# Substitutions in a minibinder against a bacterial DUF72 protein

The target is a bacterial DUF72 domain-containing protein.

Target sequence: MKGHRYLTHVKRLAEPEQPLQQSREAAAGLGGKLAVVLWQTPRSLHKDMARLQNFAHALAAWPEVRHALEFRHVSWFDDEVAVCLCTHRIANCWSDAADWPLWNAVTTDLVYLRLHGHARTYASAYDDGELGDWAGKVRDLQAQGRDAHVYFDNTAAGAALHNALRLKEMLG

Starting minibinder: MKKNKSKVIVVASLIREKGDKKVTITFILIGDEIYAIVEREDDDDFFEVSILEGVKSAEEAEKLADKALQ

This is the structural model for those sequences.
């Protein structure tokens, strides 16, 4: 088994000293298959515009891929943050989880959806009704001319792959 | 009238852990194809990524994760 590093690690925005260039070089082995890098804030990190602006500026040095941010604290869910993401072409991640509220701001022509398990984060499966609701949301985004990346990480008991296959079937 | 040019990519994770080793397999569903990105890591020392094609089922995916942990 061989491969290059693909930057999938979650970094706090206050730790930009790790070189994005090294992450970028590791990801180069994925070639045209790498479309989006997701950056996830810790739940403990509250809104800090200076840190966000510094990180957004650093991401501009890596234009070859799309970038998305998943915020996990409600303090980020306001217009000032959304404007910053729009300005830097960073996608907001719609995060469905039990532990924090959904923030469905649309900040780019790409929307990243991360489905952690609605009833129990990382554990619960989505039923057909829930998947149907998400399929409807995805179709609405498509009707607006937006791309969608739908990521299931409700990994317990293999639920994520089964849910992903089912959603894809519903989307046709 | 706009034709459907918007792209939807559906992705799923499968995670396995044993001791200090962690394997994350990310499945990317495009058309009728399934791609797998296998990420292997331990504590803070090692991180390796590879891409696999032709995964046909959830059962095959679980076998890949178990094998990658070894």
């Amino acid at each position: 088994m061989k491969g290059h590093r693909y930057l999938t690690h979650v970094k706090r925005l206050a730790e930009p000293e790790q070189p994005l260039q090294q992450s970028r070089e590791a990801a180069a082995g994925l070639g045209g298959k790498l479309a989006v890098v997701l950056w996830q804030t810790p739940r403990s990190l509250h809104k800090d515009m200076a840190r966000l602006q510094n990180f957004a500026h650093a991401l501009a040095a890596w234009p070859e891929v799309r970038h998305a941010l998943e915020f996990r604290h409600v303090s980020w869910f306001d217009d000032e943050v959304a404007v910053c993401l729009c300005t830097h072409r960073i996608a907001n991640c719609w995060s469905d989880a039990a532990d924090w509220p959904l923030w469905n701001a649309v900040t780019t022509d790409l929307v990243y959806l991360r489905l952690h398990g609605h009833a129990r984060t990382y554990a619960s499966a989505y039923d057909d009704g829930e998947l149907g609701d998400w399929a409807g949301k995805v179709r609405d985004l498509q009707a607006q001319g937006r791309d969608a990346h739908v990521y299931f990480d409700n990994t317990a008991a293999g639920a994520a792959l089964h849910n992903a296959l089912r959603l894809k079937e519903m989307l046709g | 009238m706009k034709k459907n040019k918007s792209k939807v990519i559906v992705v799923a994770s499968l995670i396995r852990e044993k001791g200090d080793k962690k394997v994350t397999i990310t499945f990317i569903l495009i058309g009728d194809e399934i791609y797998a990105i296998v990420e292997r890591e331990d504590d803070d020392d090692f991180f390796e990524v590879s891409i696999l094609e032709g995964v046909k089922s959830a059962e095959e995916a679980e076998k890949l994760a178990d094998k990658a942990l070894q």

Every structure and binding effect described here is a computational judgment drawn from a modelled interface, not a measurement.

## The sheet against the target helix

The first step, p.Leu29Gln + p.Ala61Ser + p.Glu62Phe, made the design far less likely to bind, by the model. Leu29, on the binder's second strand, had rested against Ala164, Leu165 and Lys168 of a target helix, while binder residues 61 and 62 only grazed the target. The variant could not be placed reliably. A polar glutamine on that greasy patch is a plausible cause.

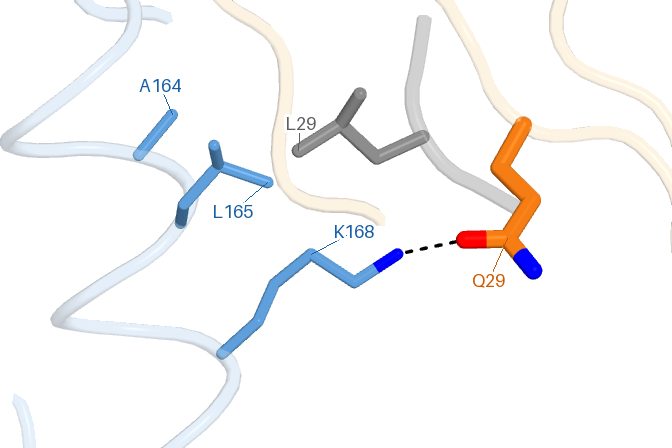
Binder p.Leu29Gln beside target Ala164, Leu165 and Lys168, with the old side chain gray, the new one orange and target residues blue. Only one of the repeated predictions is pictured each time, with dashes for its possible hydrogen bonds; the text follows the consensus of the predictions, so the two can differ.

With p.Ser6Pro + p.Leu29Ile + p.Ala65Leu, predicted affinity decreased. Ile29 reached the same target residues as leucine, but the binder moved and its Gly31 lost a backbone hydrogen bond to target Lys168. In the opening loop, Pro6 exchanged serine's hydrogen bond to the target's Arg146 backbone for packing against Gly145 and Arg146. Binder Leu65 made no lasting contact.

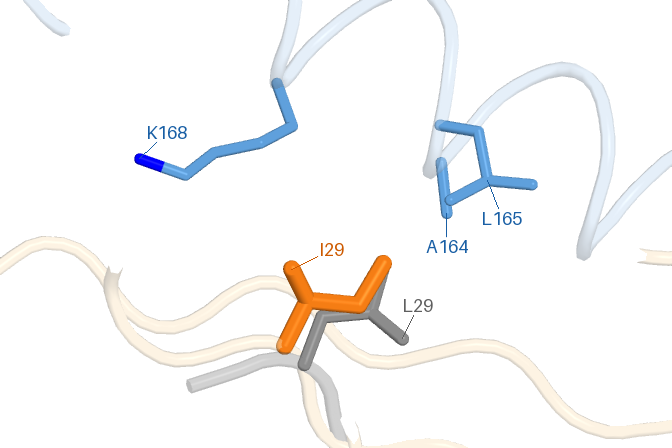
Binder p.Leu29Ile with target Ala164, Leu165 and Lys168.

Next, p.Ser6Pro + p.Val10Leu + p.Leu14Ala + p.Ala65Leu gave a predicted gain and became the baseline. On the binder's first strand, Val10 had touched target Phe152 and Ala164; the longer Leu10 left Phe152 but spanned Val150, Ala164, Leu167 and Lys168. Binder residue 14 stayed peripheral, and as the binder resettled, its Glu41 formed a salt bridge with target Arg5. Pro6 and Leu65 were shared with the previous step, so the difference lay in keeping Leu29, adding Leu10 and Ala14, or both. Fuller packing by Leu10 is an attractive explanation.

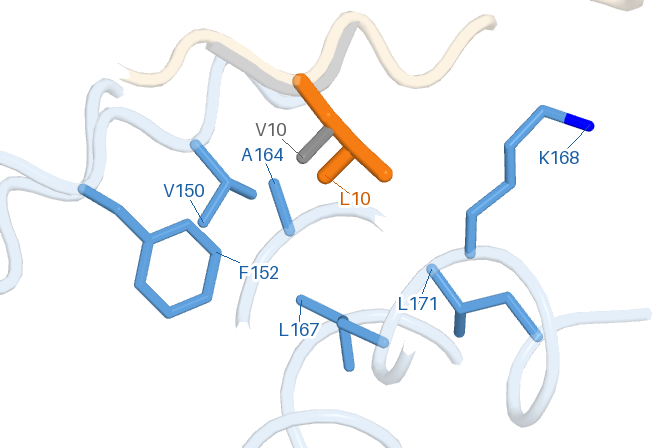
Binder p.Val10Leu among target Val150, Phe152, Ala164, Leu167, Lys168 and Leu171.

Computed binding went down with p.Lys5His + p.Ile9Leu + p.Leu10Ile. Binder residue 5 stayed clear of the target, and Leu9 kept isoleucine's backbone hydrogen bonds to target Ala148 and Val150. Ile10 touched target Phe152 instead of Val150, as valine had, and the salt bridge to target Arg5 disappeared. Branching close to the backbone may suit this pocket less well than leucine's shape.

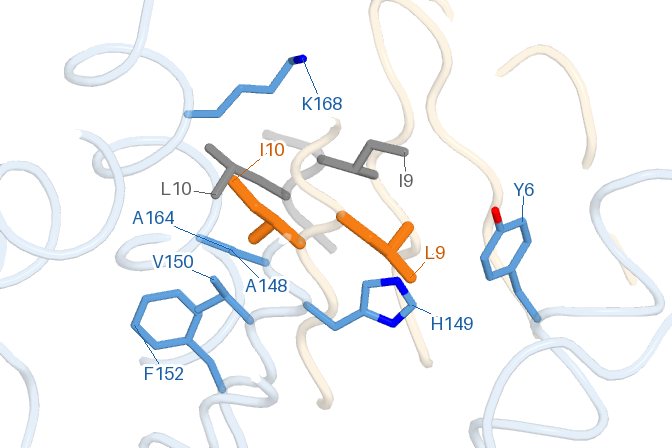
Binder p.Ile9Leu + p.Leu10Ile near target Ala148, His149, Val150, Phe152, Ala164 and Lys168.

The combination p.Met1Tyr + p.Leu29Arg + p.Ile51Leu brought a large predicted loss, leaving no dependable model of the complex. Binder Met1 had been free of the target, and Ile51 had leaned on target Lys33. Arg29 seems the likeliest culprit, since it put a charge where leucine had covered target Ala164 and Leu165, near the positive Lys168.

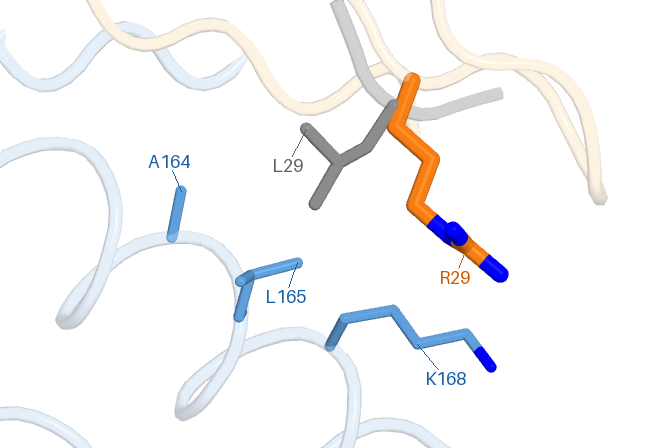
Binder p.Leu29Arg facing target Ala164, Leu165 and Lys168.

Predicted affinity also fell steeply for p.Leu29Trp + p.Gly31Asn + p.Glu39Arg + p.Glu53Ser. The bulky Trp29 extended to target Leu161 and Lys168, but the binder was displaced and polar contacts vanished. Asn31 lacked glycine's backbone bond to Lys168, and replacing the glutamates removed salt bridges to target Arg5 and Lys33. Binder Ser13 also lost its hydrogen bond to target Tyr151, and Glu41 its bridge to Arg5. With so much gone, tryptophan cannot be judged alone.

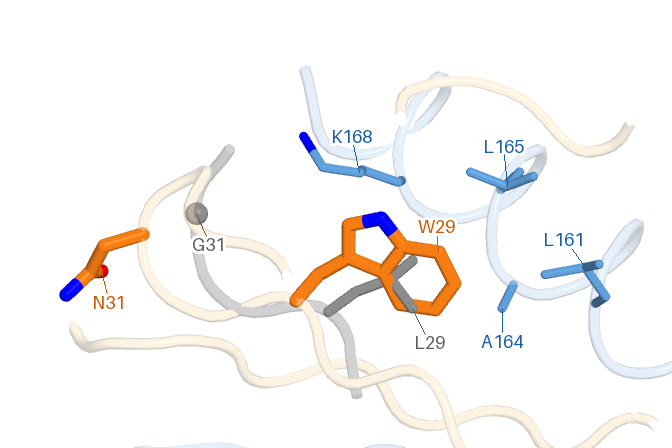
Binder p.Leu29Trp + p.Gly31Asn around target Leu161, Ala164, Leu165 and Lys168.

## The paired strand and the opening loop

After p.Lys5Asn + p.Ile9Tyr + p.Ala12Val + p.Phe27Leu, the model rated binding much less likely. Binder Asn5 made no stable contact, and Tyr9 preserved the strand pairing. Val12 met target Ala160 and Leu161 as alanine had, but Leu27 only brushed Leu161, which phenylalanine had covered. The binder shifted, pulling its Leu29 off target Ala164 and its Glu41 off Arg5. Extra bulk at position 12 may have pushed the surfaces apart.

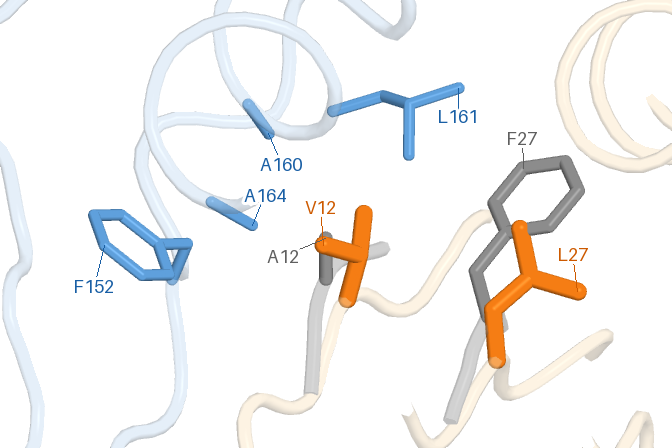
Binder p.Ala12Val + p.Phe27Leu with target Phe152, Ala160, Leu161 and Ala164.

The step p.Val11Thr + p.Ala12Val + p.Val49Met likewise produced a large predicted loss. Binder Thr11 kept valine's contacts, and Met49 newly reached target His9, Ala27 and Leu30. The repositioned binder gained other hydrophobic contacts too, but its Phe27 left target Leu161 and the Glu41 salt bridge broke. Both Val12 variants thus loosened the hold on Leu161, suggesting little spare room there, although neither isolated that substitution.

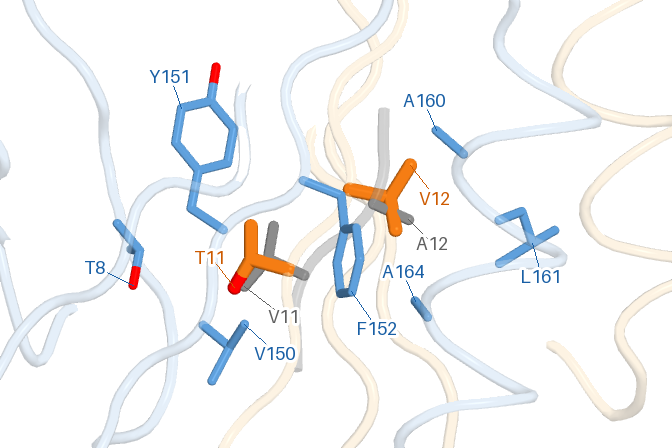
Binder p.Val11Thr + p.Ala12Val near target Val150, Tyr151, Phe152, Ala160 and Leu161.

For p.Val8Ser + p.Asp32Gln + p.Glu62Gln, computed binding declined. Binder Val8 had nestled against target Val138 and Gln142, which the smaller, polar serine merely skimmed. Neutral Gln32 gave up aspartate's salt bridge to target Lys168, while Gln62 remained marginal. The binder also moved and lost its Glu41 bridge. Poorer packing and fewer charge pairs could both have contributed.

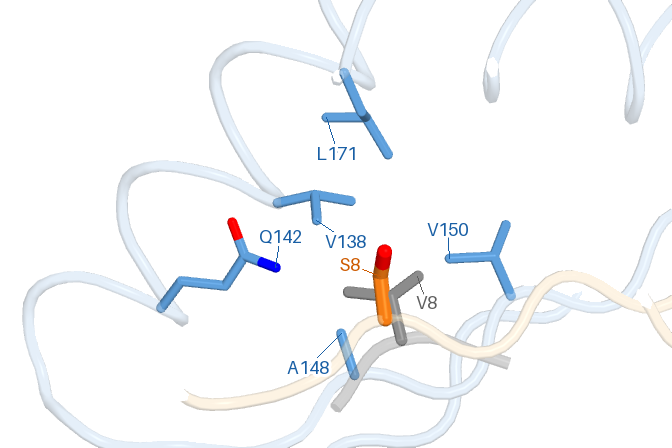
Binder p.Val8Ser beside target Val138, Gln142, Ala148, Val150 and Leu171.

Predicted affinity increased with p.Ile9Val + p.Ser13Thr + p.Glu62Arg, and this design became the baseline. Binder Val9 and Thr13 reproduced their predecessors' contacts, including the hydrogen bond from residue 13 to target Tyr151. Both favor a strand conformation and may have steadied the paired edge. On the binder's helix, Arg62 lay against target Leu165, where glutamate had only grazed His162. Binder Tyr35 and Ile51 also picked up target Lys33 and Leu30, respectively. No single substitution can be credited.

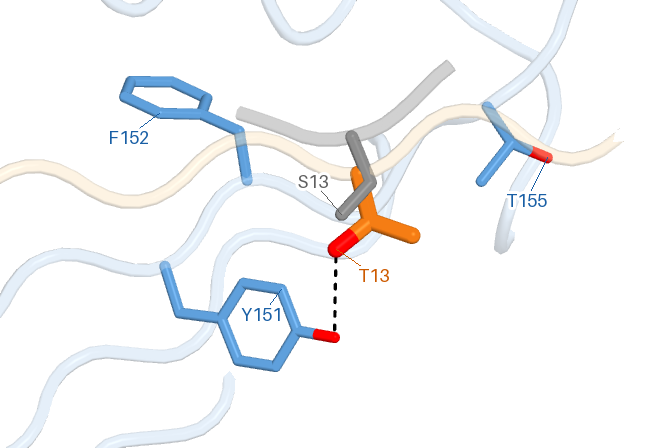
Binder p.Ser13Thr next to target Tyr151, Phe152 and Thr155.

Then came p.Val9Phe + p.Leu10Asp + p.Val11Phe + p.Ala12Leu, and computed binding dropped sharply, with no trustworthy arrangement of the chains. This binder stretch had paired with target Ala148, Val150 and Phe152. Asp10 would bury a charge in leucine's hydrophobic pocket, and Leu12 would crowd target Ala160 and Leu161; either might be enough to unseat the strand.

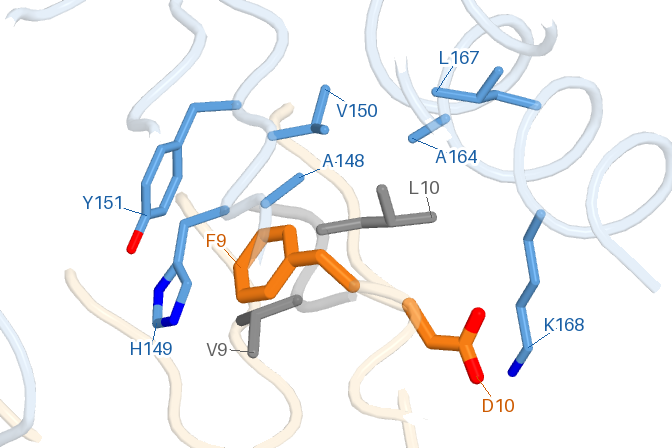
Binder p.Val9Phe + p.Leu10Asp among target His149, Val150, Ala164, Leu167 and Lys168.

By the model, p.Pro6Lys + p.Ile28Val + p.Leu69Ala was less likely to bind. Binder Lys6 retained a backbone bond to target Gln142, but its packing moved from that residue toward Asp147. Val28 gained target Tyr6, and Ala69 lost a faint touch on Gly158. Elsewhere, binder Tyr35, Ile51 and Leu65 came away from target Lys33, Leu30 and Leu161. The local changes do not clearly explain the result, though losing proline's stiffness may have mattered.

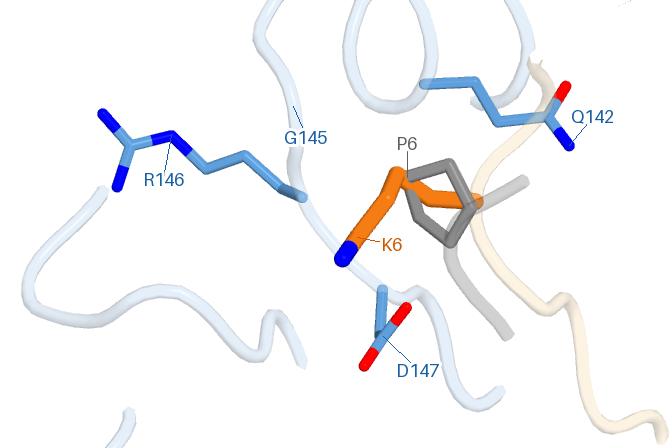
Binder p.Pro6Lys by target Gln142, Gly145, Arg146 and Asp147.

## Around position 11 and the target's N-terminus

With p.Val11Tyr + p.Tyr35Ile + p.Ala58Gly, computed binding went up, giving a new baseline. Binder Val11 had rested only on target Tyr151. Tyr11 kept that contact and the strand pairing, added packing with target Tyr6 and His149, and hydrogen-bonded to His149 and the Tyr6 backbone. On the binder's third strand, Ile35 met target Met1 and Tyr6 instead of Lys33, while Gly58 largely released target Leu165. As the binder adjusted, its Ile28 and Glu33 joined in against the target's N-terminal segment. Tyrosine's long ring and polar tip appear well suited to bridging that gap.

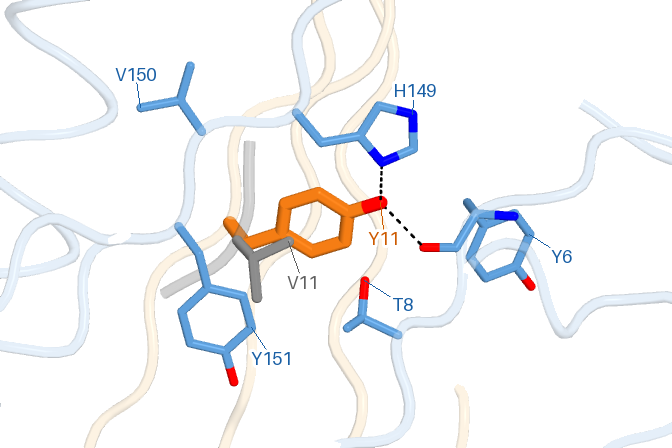
Binder p.Val11Tyr amid target Tyr6, Thr8, His149, Val150 and Tyr151.

A predicted loss followed p.Lys7Ala + p.Tyr11Val + p.Ile30Thr. Binder Ala7 kept lysine's backbone bonds, and Thr30 shed only light contacts with target Met1 and His4. Val11, however, surrendered tyrosine's side-chain hydrogen bonds and its packing with target Tyr6 and His149, and binder Glu33 and Ile35 let go of target Met1. This partial reversal supports a role for Tyr11.

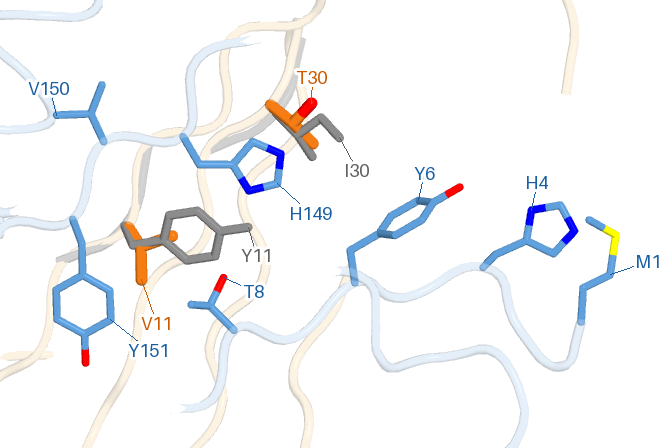
Binder p.Tyr11Val + p.Ile30Thr near target Met1, His4, Tyr6, His149 and Tyr151.

Predicted affinity decreased greatly with p.Leu10Gln + p.Glu53Leu + p.Leu65Phe. Binder Gln10 hydrogen-bonded to the target's Ala164 backbone but lost Val150 and Lys168, apparently a poor trade in a nonpolar pocket. Leu53 could not keep glutamate's salt bridge to target Lys33. Phe65 lay on target Gly158 rather than Leu161, which also lost contact with binder Ala12.

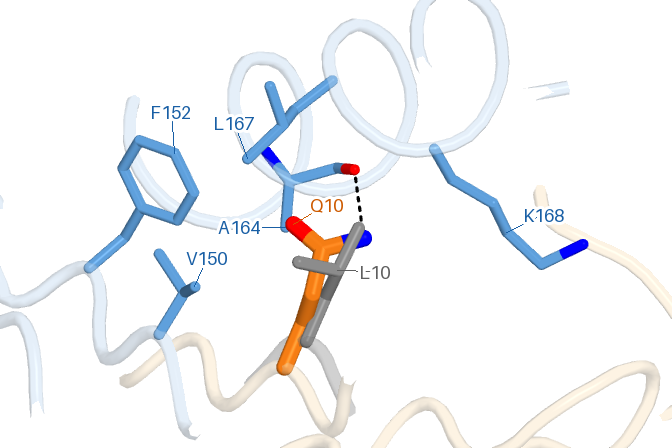
Binder p.Leu10Gln within target Val150, Phe152, Ala164, Leu167 and Lys168.

The step p.Pro6Ala + p.Tyr11Phe + p.Ala14Ile + p.Arg62Ala left the design far less likely to bind in the model. Binder Ala6 and Ile14 added some packing, and position 62 stayed peripheral. Phe11 still lay against target His149 and Tyr151, but without a hydroxyl it lost the side-chain hydrogen bonds, along with contact with target Tyr6. Binder Ile28, Glu33 and Ile35 lost N-terminal contacts too. The hydroxyl may anchor that segment, though the accompanying substitutions could share the blame.

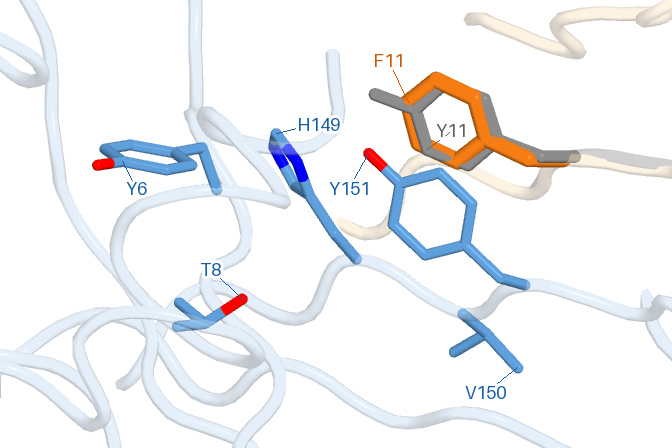
Binder p.Tyr11Phe with target Tyr6, Thr8, His149, Val150 and Tyr151.

## The whole interface

The best design was the baseline set by p.Val11Tyr + p.Tyr35Ile + p.Ala58Gly, which also carried p.Ser6Pro + p.Val10Leu + p.Leu14Ala + p.Ala65Leu and p.Ile9Val + p.Ser13Thr + p.Glu62Arg. Its interface was modelled with confidence, and it was predicted to be far more likely to bind than the start.

Final minibinder: MKKNKPKVVLYATAIREKGDKKVTITFILIGDEIIAIVEREDDDDFFEVSILEGVKSGEEARKLLDKALQ

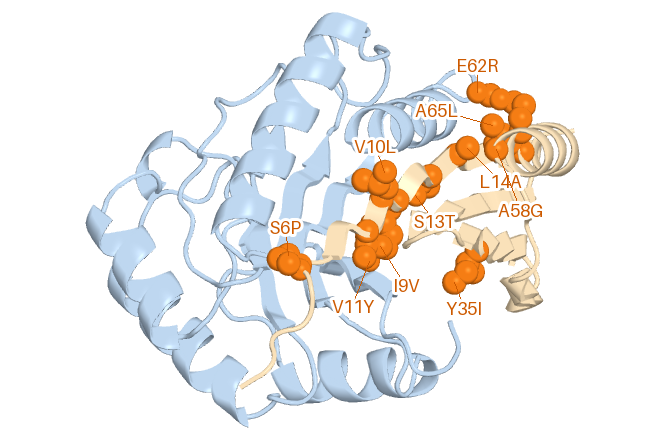
The final complex, with the target pale blue, the binder pale orange and side chains that differ from the start as orange spheres.

The predictions favor a binder whose residues 7 to 13 pair, backbone to backbone, with the target strand from Asp147 to Phe152. Along that binder strand, they favor valine at 8 and 9, leucine in the hydrophobic pocket at 10, a small alanine at 12, and a threonine at 13 that hydrogen-bonds to target Tyr151. At 11 they favor tyrosine, whose ring and hydroxyl link target His149 to Tyr6, with binder Ile28 and Ile35 alongside.

Beyond the strand, the favored design covers the target helix around Leu161 and Leu165 with binder Phe27, Leu29 and Leu65. It keeps Pro6 in the opening loop, Gly31 by target Lys168, and acidic residues near target Arg5, Lys33 and Lys168.

Since substitutions always came in groups, the cautions are inferences. The predictions argue against polar or charged side chains at binder positions 8, 10 and 29, extra bulk at 12, removing the hydroxyl at 11, and giving up salt bridges to the target's basic residues.